# A minibinder against a bacterial ABM domain, swap by swap

The starting design was an 84-residue minibinder set against a bacterial ABM domain-containing protein.

Target sequence: MSVLTIIARLKAKPGHEADLERELSALLAPTRAEKGCIQYDMHRSHQDPGLFYFYENWESRELWNDHMKTPHITGFGAKQGDLAESWELFEGEKVG

Starting binder sequence: DELEERFEETAEEIEALAEGVEESEDYSDYGFRDEDGNEYTYEEAAGLLPMKLMSFSINASPETKKEAKRLRKKLQAVLKKLQQ

In silico complex, binder last:
């Protein structure tokens, strides 16, 4: 199976930058412990303190689908509407 | 194609959830079943479905992106009702 690369962008609502960072940071340890997680790295923008990017690599799409159903992810899903103004997610594969 | 089919399934799940929450007084019942056959309560689905919508933000057509944004707002309204 080919490795799945995920690049996710999340932007906090004004005034919720620290709350969003805290909630996203709480995903790191449980996600890195999941089967199939190769890499799960959170980044904060230098120019915008409420803008975060995730760079992720997963052993397969099936294992990433399992990740999206975990309680730590669905728990964030229930909170994201109060914290994040927008999010974008790229699904792809390394080609170079 | 496959991404659009995934979107249509997700959109149907969101619409079914919204109808079920409108019609139910007991949100602990299973609210819907996904394409893999997993059953979710209304509260569980409200956490899952926003995360499924993320996939339609970059790779999808402009029309699908616009509809996904609309559905995200609809889900937020459902979540507020569930928290009451």
């Amino acid at each position: 199976m080919s490795v799945l690369t995920i690049i996710a962008r999340l932007k906090a609502k004004p005034g919720h930058e620290a709350d969003l960072e805290r909630e996203l940071s709480a995903l790191l340890a449980p996600t890195r412990a999941e089967k199939g997680c190769i890499q799960y790295d959170m980044h904060r923008s230098h120019q915008d303190p409420g803008l975060f990017y995730f760079y992720e690599n997963w052993e397969s799409r099936e294992l990433w689908n399992d990740h999206m159903k975990t309680p730590h992810i669905t728990g964030f899903g229930a909170k994201q509407g109060d914290l994040a103004e927008s999010w974008e997610l790229f699904e792809g594969e390394k080609v170079g | 194609d496959e991404l659009e089919e995934r979107f249509e399934e997700t959109a149907e799940e969101i619409e079914a959830l919204a109808e079920g929450v409108e019609e139910s007084e007991d949100y602990s019942d299973y609210g819907f079943r996904d394409e893999d056959g997993n059953e979710y309560t209304y509260e569980e689905a409200a956490g899952l479905l926003p995360m499924k919508l993320m996939s339609f933000s970059i790779n999808a057509s402009p029309e699908t992106k616009k509809e996904a944004k609309r559905l995200r707002k609809k889900l937020q309204a459902v979540l507020k009702k569930l928290q009451q």

The binder's second helix lay across a helical stretch of the target, with binder Leu48, Pro50 and Met51 touching residues from target Met68 to Gln80. Binder Met54 through Asn59 followed a target strand from Trp87 to Glu91, and the third helix added contacts through Arg72, Gln76 and Leu79. Salt bridges joined binder Arg6 to target Glu91 and binder Asp36 to target Lys69.

All structures here were computed, and every verdict on binding is a prediction drawn from them, with nothing measured.

## 1. S57V

Binder Ser57, in the loop after the second helix, rested against target Glu88 and hydrogen-bonded to the backbone of target Leu89. With valine in its place, the variant was predicted to bind far less strongly than the starting design.

No reliable pose emerged. Valine has no hydroxyl, so losing the side-chain hydrogen bond to the target strand is a likely cause.

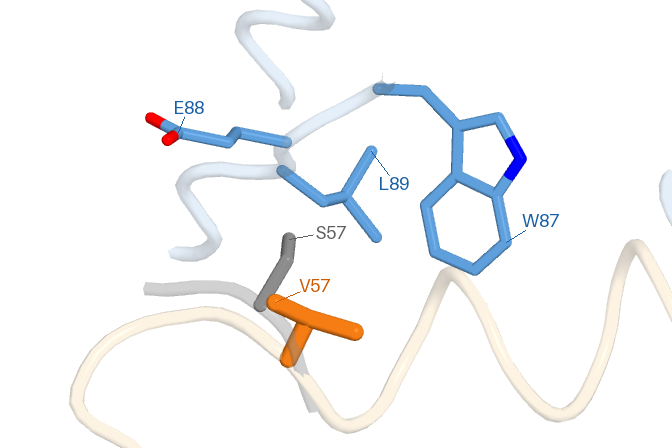
S57V near target Trp87, Glu88 and Leu89, with the old side chain in gray, the new one in orange and target residues in blue. In every panel, a dashed line is a polar contact in that particular model; a bond that most other predictions lack is treated as absent in the text.

## 2. L48V

Binder Leu48, on the second helix, lay against target Lys69 and Thr74. Swapping it for valine sharply lowered predicted affinity.

The variant could not be placed with confidence. Valine is shorter than leucine and branches at the beta carbon, next to the backbone, so it may have both fallen short of the target and suited the helix less well.

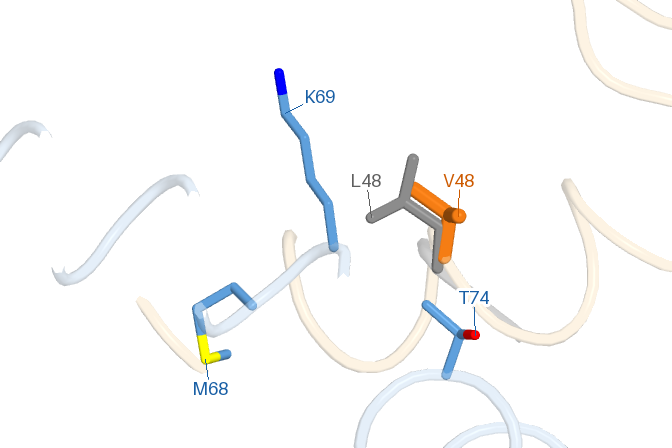
L48V beside target Met68, Lys69 and Thr74.

## 3. L48I

The same leucine, touching target Lys69 and Thr74, was next replaced by its isomer, isoleucine. The predicted effect on affinity was detrimental.

Ile48 kept Thr74 but lost Lys69, and binder Leu79 came away from target Ala78. Both beta-branched replacements fared worse than leucine, which suggests that shape mattered here as well as hydrophobicity.

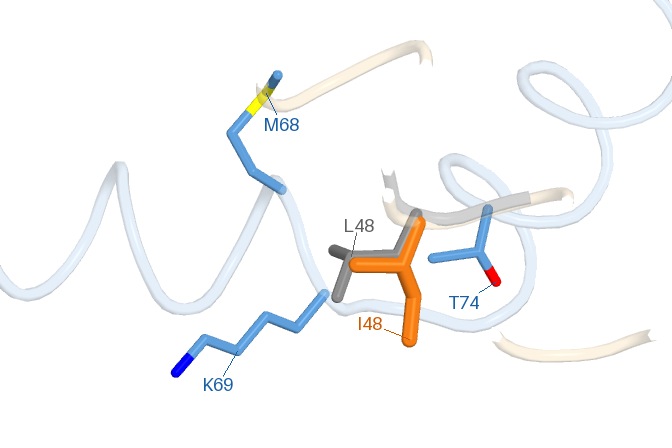
L48I beside target Met68, Lys69 and Thr74.

## 4. M51F

Binder Met51, on the second helix, nestled among target Met68, Ile73, Phe76 and Gly77. Phenylalanine there made a worse predicted binder than the starting design.

Its contacts were too uncertain to describe. Methionine can bend to fit an irregular hydrophobic patch, whereas a rigid ring may not have found room.

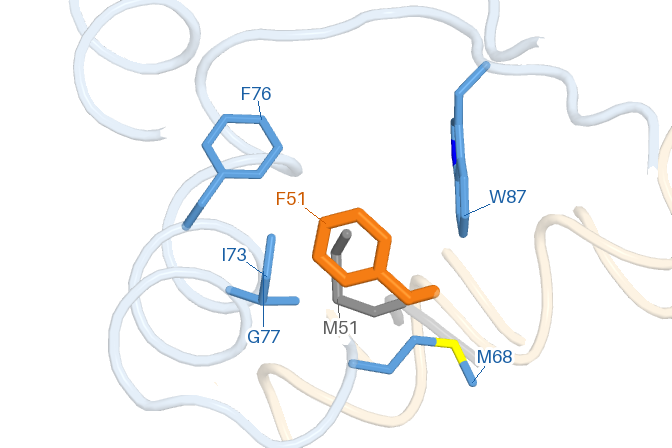
M51F among target Met68, Ile73, Phe76, Gly77 and Trp87.

## 5. E44R

Binder Glu44, on the second helix, had no consistent contact with the target. The arginine variant was predicted to bind more strongly than the starting design and became the best design so far.

Arg44 hydrogen-bonded to the backbone of target Lys69 and leaned on target Pro71. Arginine reaches farther than glutamate and can donate hydrogen bonds to backbone carbonyls, which probably brought an idle position into the interface.

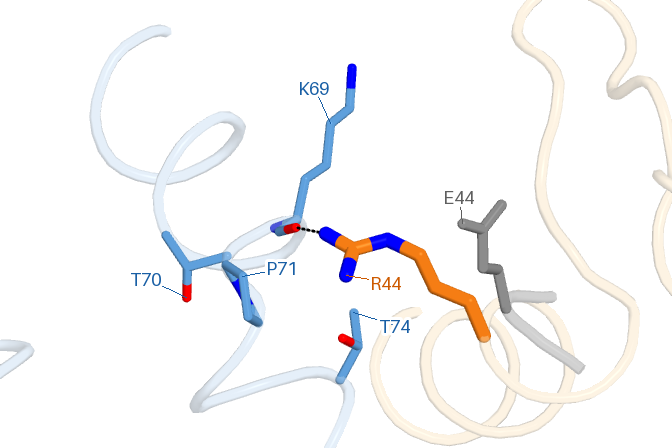
E44R near target Lys69, Thr70, Pro71 and Thr74.

## 6. M54V

With E44R carried forward, valine replaced binder Met54, a second-helix residue lying on target Trp87 and Leu89. The swap greatly lowered predicted affinity.

Val54 still touched both residues and added target Glu88. Elsewhere, binder Met51 gained target Met68 but lost Phe76, and binder Arg44 lost its packing on target Pro71. The short, branched side chain may have shifted how the helix sat: touching more neighbours need not mean fitting them better.

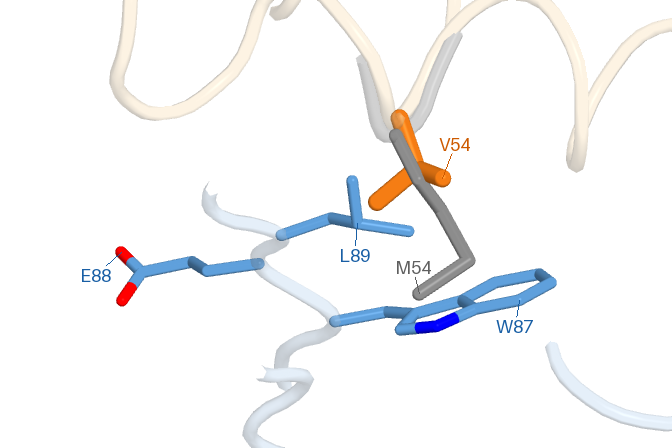
M54V against target Trp87, Glu88 and Leu89.

## 7. R6E

Binder Arg6, on the first helix, formed a salt bridge with target Glu91 while sitting near the positive charge of target Arg61. The predicted effect of reversing its charge with glutamate was strongly detrimental.

The modelling gave no trustworthy arrangement. Glutamate might have complemented Arg61, but it would also turn the attraction to Glu91 into repulsion, and that apparently counted for more.

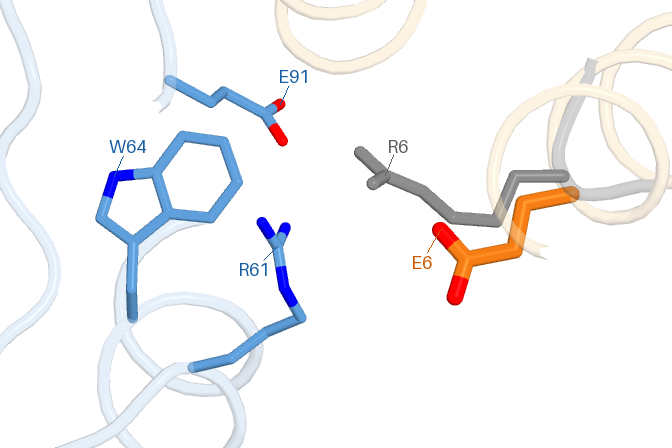
R6E laid onto the earlier design's pose, with target Arg61, Trp64 and Glu91.

## 8. L82I

Binder Leu82, near the end of the third helix, made no lasting contact with the target. Isoleucine there gave a better predicted binder, and L82I joined E44R in the best design so far.

Ile82 had no steady target partner either, and binder Arg44 lost its packing on target Pro71. The contacts do not explain this gain.

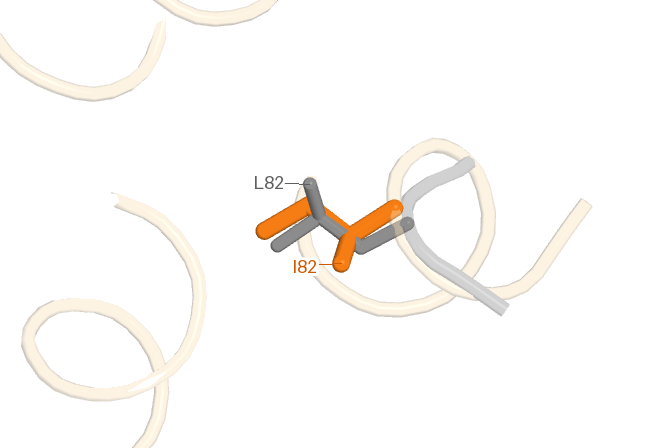
L82I, with no target residue close enough to be drawn.

## 9. P50T

In the best design so far, binder Pro50 on the second helix only grazed target Gly77, Gln80 and Trp87. The threonine variant was predicted to bind more strongly, and P50T was carried forward.

Thr50 settled against Gln80. Binder Arg44 moved its hydrogen bond from the backbone of target Lys69 to that of Pro71, and binder Gln83 gained one to the backbone of target Ala78. Proline constrains a helix and lacks a backbone amide hydrogen, so replacing it may have let the binder seat itself better.

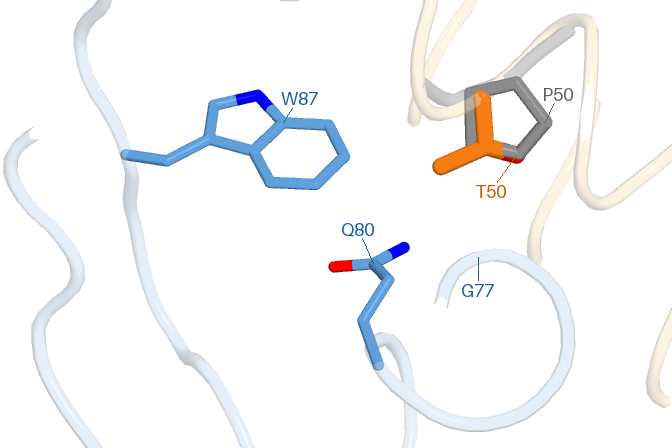
P50T near target Gly77, Gln80 and Trp87.

## 10. S57H

In E44R+P50T+L82I, binder Ser57 still touched target Glu88 and bonded to the backbone of Leu89. Putting histidine in this loop position lowered predicted affinity by a wide margin.

His57 merely brushed target Trp87. Hydrogen bonds from binder Ser55 to target Glu91 and from binder Arg44 to the target Pro71 backbone also disappeared. Histidine can form hydrogen bonds, but its ring was probably too bulky to do so where serine had.

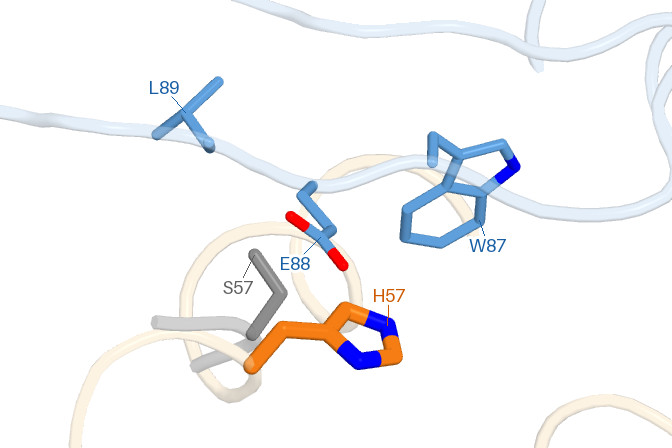
S57H near target Trp87, Glu88 and Leu89.

## 11. R44L

Binder Arg44 now hydrogen-bonded to target Thr74 and the backbone of Pro71, and lay along Thr74 and Gly75. The expected effect of swapping it for leucine was detrimental.

Leu44 retained only the packing on Thr74. Arginine had now outperformed both glutamate and leucine, suggesting that this position rewarded a long hydrogen-bond donor.

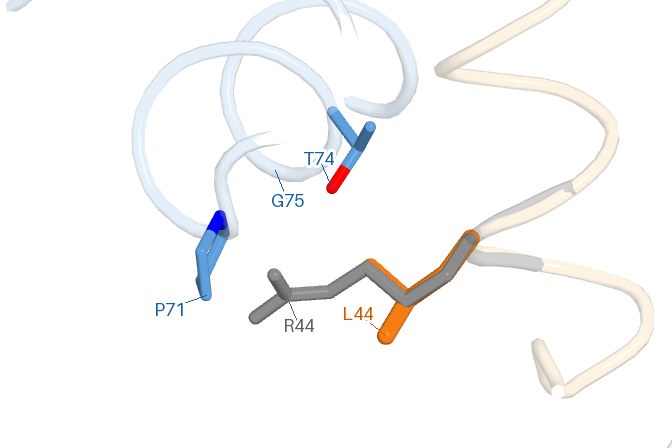
R44L beside target Pro71, Thr74 and Gly75.

## 12. L79D

Binder Leu79, on the third helix, rested on target Ala78. Aspartate there made a far worse predicted binder than the best design so far.

How the variant sat remained uncertain. A carboxylate pressed against alanine's methyl group would give up water without gaining a polar partner, a plausible reason for the loss.

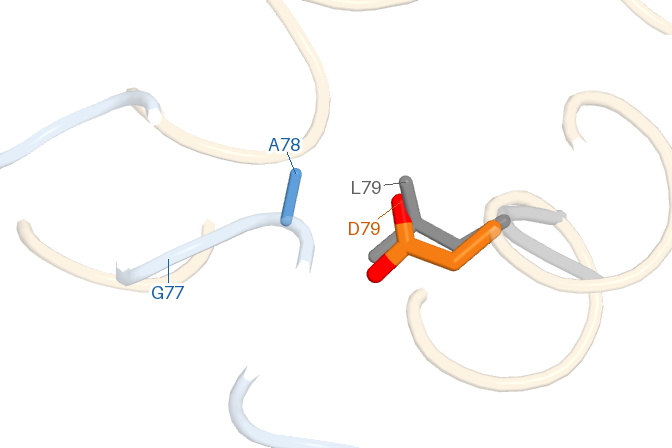
L79D near target Gly77 and Ala78.

## 13. S57V

Valine again replaced binder Ser57, this time in E44R+P50T+L82I, where the serine met target Glu88 and bonded to the Leu89 backbone. The variant was predicted to bind far less strongly than the best design so far.

This time the contacts could be read. Val57 touched Glu88 but lacked serine's hydrogen bond, and a new backbone-to-backbone bond between binder Met54 and target Leu89 did not compensate. All the variants at this position point to a need for serine's small size and hydroxyl.

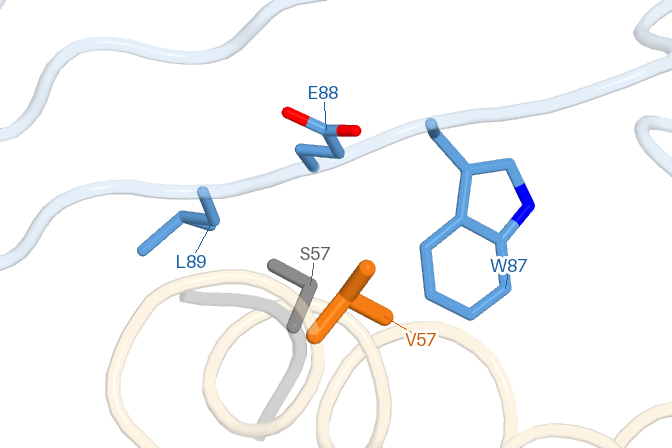
S57V alongside target Trp87, Glu88 and Leu89.

## 14. K52Y

Binder Lys52, on the second helix, made only glancing contact with target Met68. Changing it to tyrosine lowered predicted affinity.

Tyr52 did lie against Met68, ordinarily a favorable pairing of ring and sulfur, so the contacts leave the result unexplained. Lysine's charge or flexibility may have been worth more than the added packing.

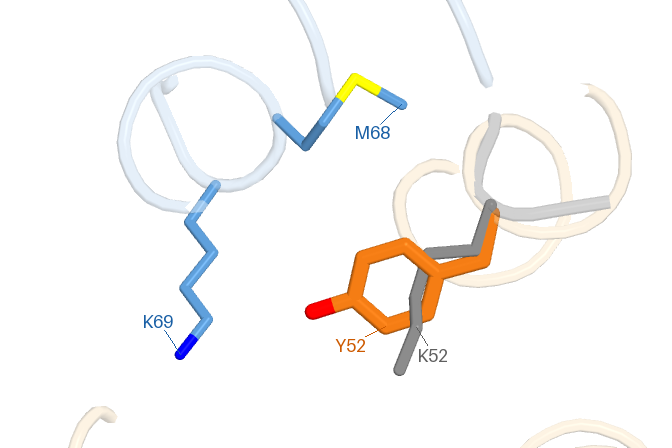
K52Y beside target Met68 and Lys69.

## 15. Q76R

Binder Gln76, on the third helix, sat against target Gly81. Arginine there was expected to have essentially no effect on affinity and was not kept.

Arg76 still touched Gly81, hydrogen-bonded to its backbone and formed a salt bridge with target Asp82. It also approached the like charge of target Lys13, which may have offset those gains.

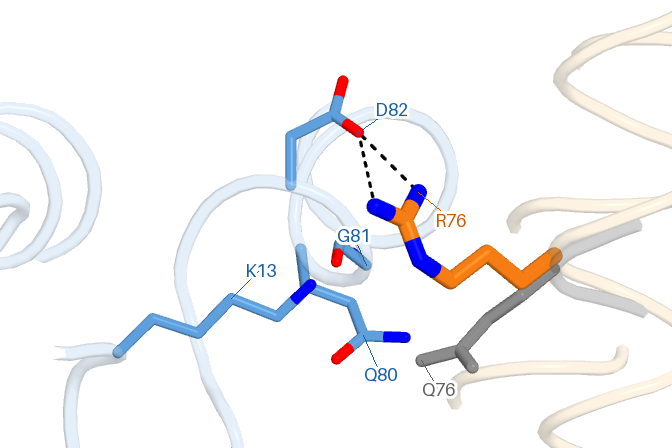
Q76R among target Lys13, Gln80, Gly81 and Asp82.

## 16. Q76D

The same glutamine, resting on target Gly81, was then swapped for aspartate. Predicted binding was about unchanged, and glutamine stayed.

Asp76 scarcely reached target Gln80 and Gly81, and binder Arg44 lost its hydrogen bond to the target Pro71 backbone. With neutral, positive and negative side chains faring alike, position 76 probably contributed little on balance.

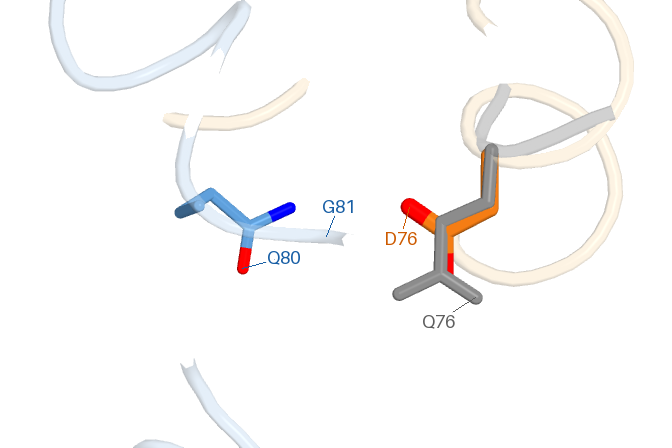
Q76D near target Gln80 and Gly81.

## 17. R72K

Binder Arg72, on the third helix, lay against target Trp87 and hydrogen-bonded to target Gln80 and the backbones of Ala84 and Glu85. The lysine variant was predicted to bind about as strongly as the best design so far and was not adopted.

Lys72 kept only the Trp87 contact, and binder Gln76 came away from target Gly81. A long, positive side chain against the tryptophan may have mattered more than the hydrogen bonds, which must compete with water.

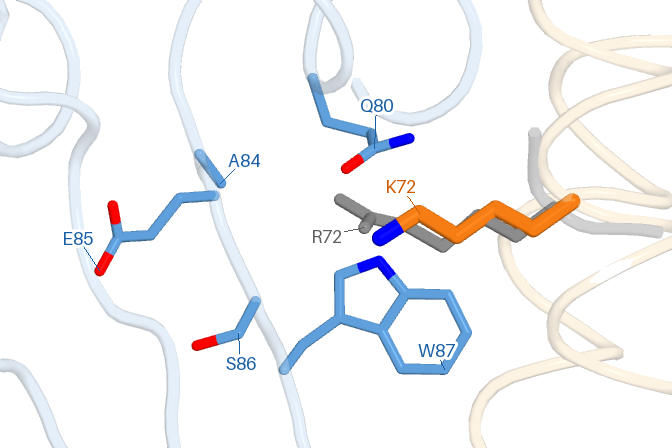
R72K among target Gln80, Ala84, Glu85, Ser86 and Trp87.

## The final design and what the target wants

The best design overall was E44R+P50T+L82I, predicted to bind far more strongly than the starting design, with a confidently modelled interface.

Final binder sequence: DELEERFEETAEEIEALAEGVEESEDYSDYGFRDEDGNEYTYERAAGLLTMKLMSFSINASPETKKEAKRLRKKLQAVLKKIQQ

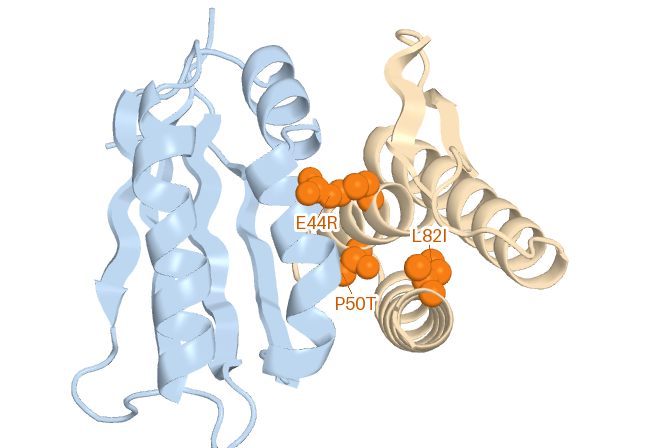
The whole final complex, with the target in pale blue, the binder in pale orange and the side chains that differ from the start as orange spheres.

The predictions favor a hydrophobic centre with particular shapes: binder Leu48 against target Lys69 and Thr74, flexible Met51 on target Ile73, Phe76 and Gly77, Met54 on target Trp87 and Leu89, and Leu79 on target Ala78.

Around that centre, they favor well-placed polar groups: serine at binder position 57 for the target Leu89 backbone, arginine at 6 for target Glu91, arginine at 44 for target Pro71 and Thr74, and threonine over proline at 50. Isoleucine was preferred at 82 for no evident reason. Binder Asp34 and Asp36 paired with target Lys69, and binder Ser55, Ile58 and Asn59 lined the target strand, though none of these was varied. Binder position 76 accepted either charge, and 72 accepted lysine.

The predictions argue against beta-branched side chains at binder positions 48 and 54, valine or histidine at 57, phenylalanine at 51, tyrosine at 52, leucine at 44, and negative charge at 6 or 79.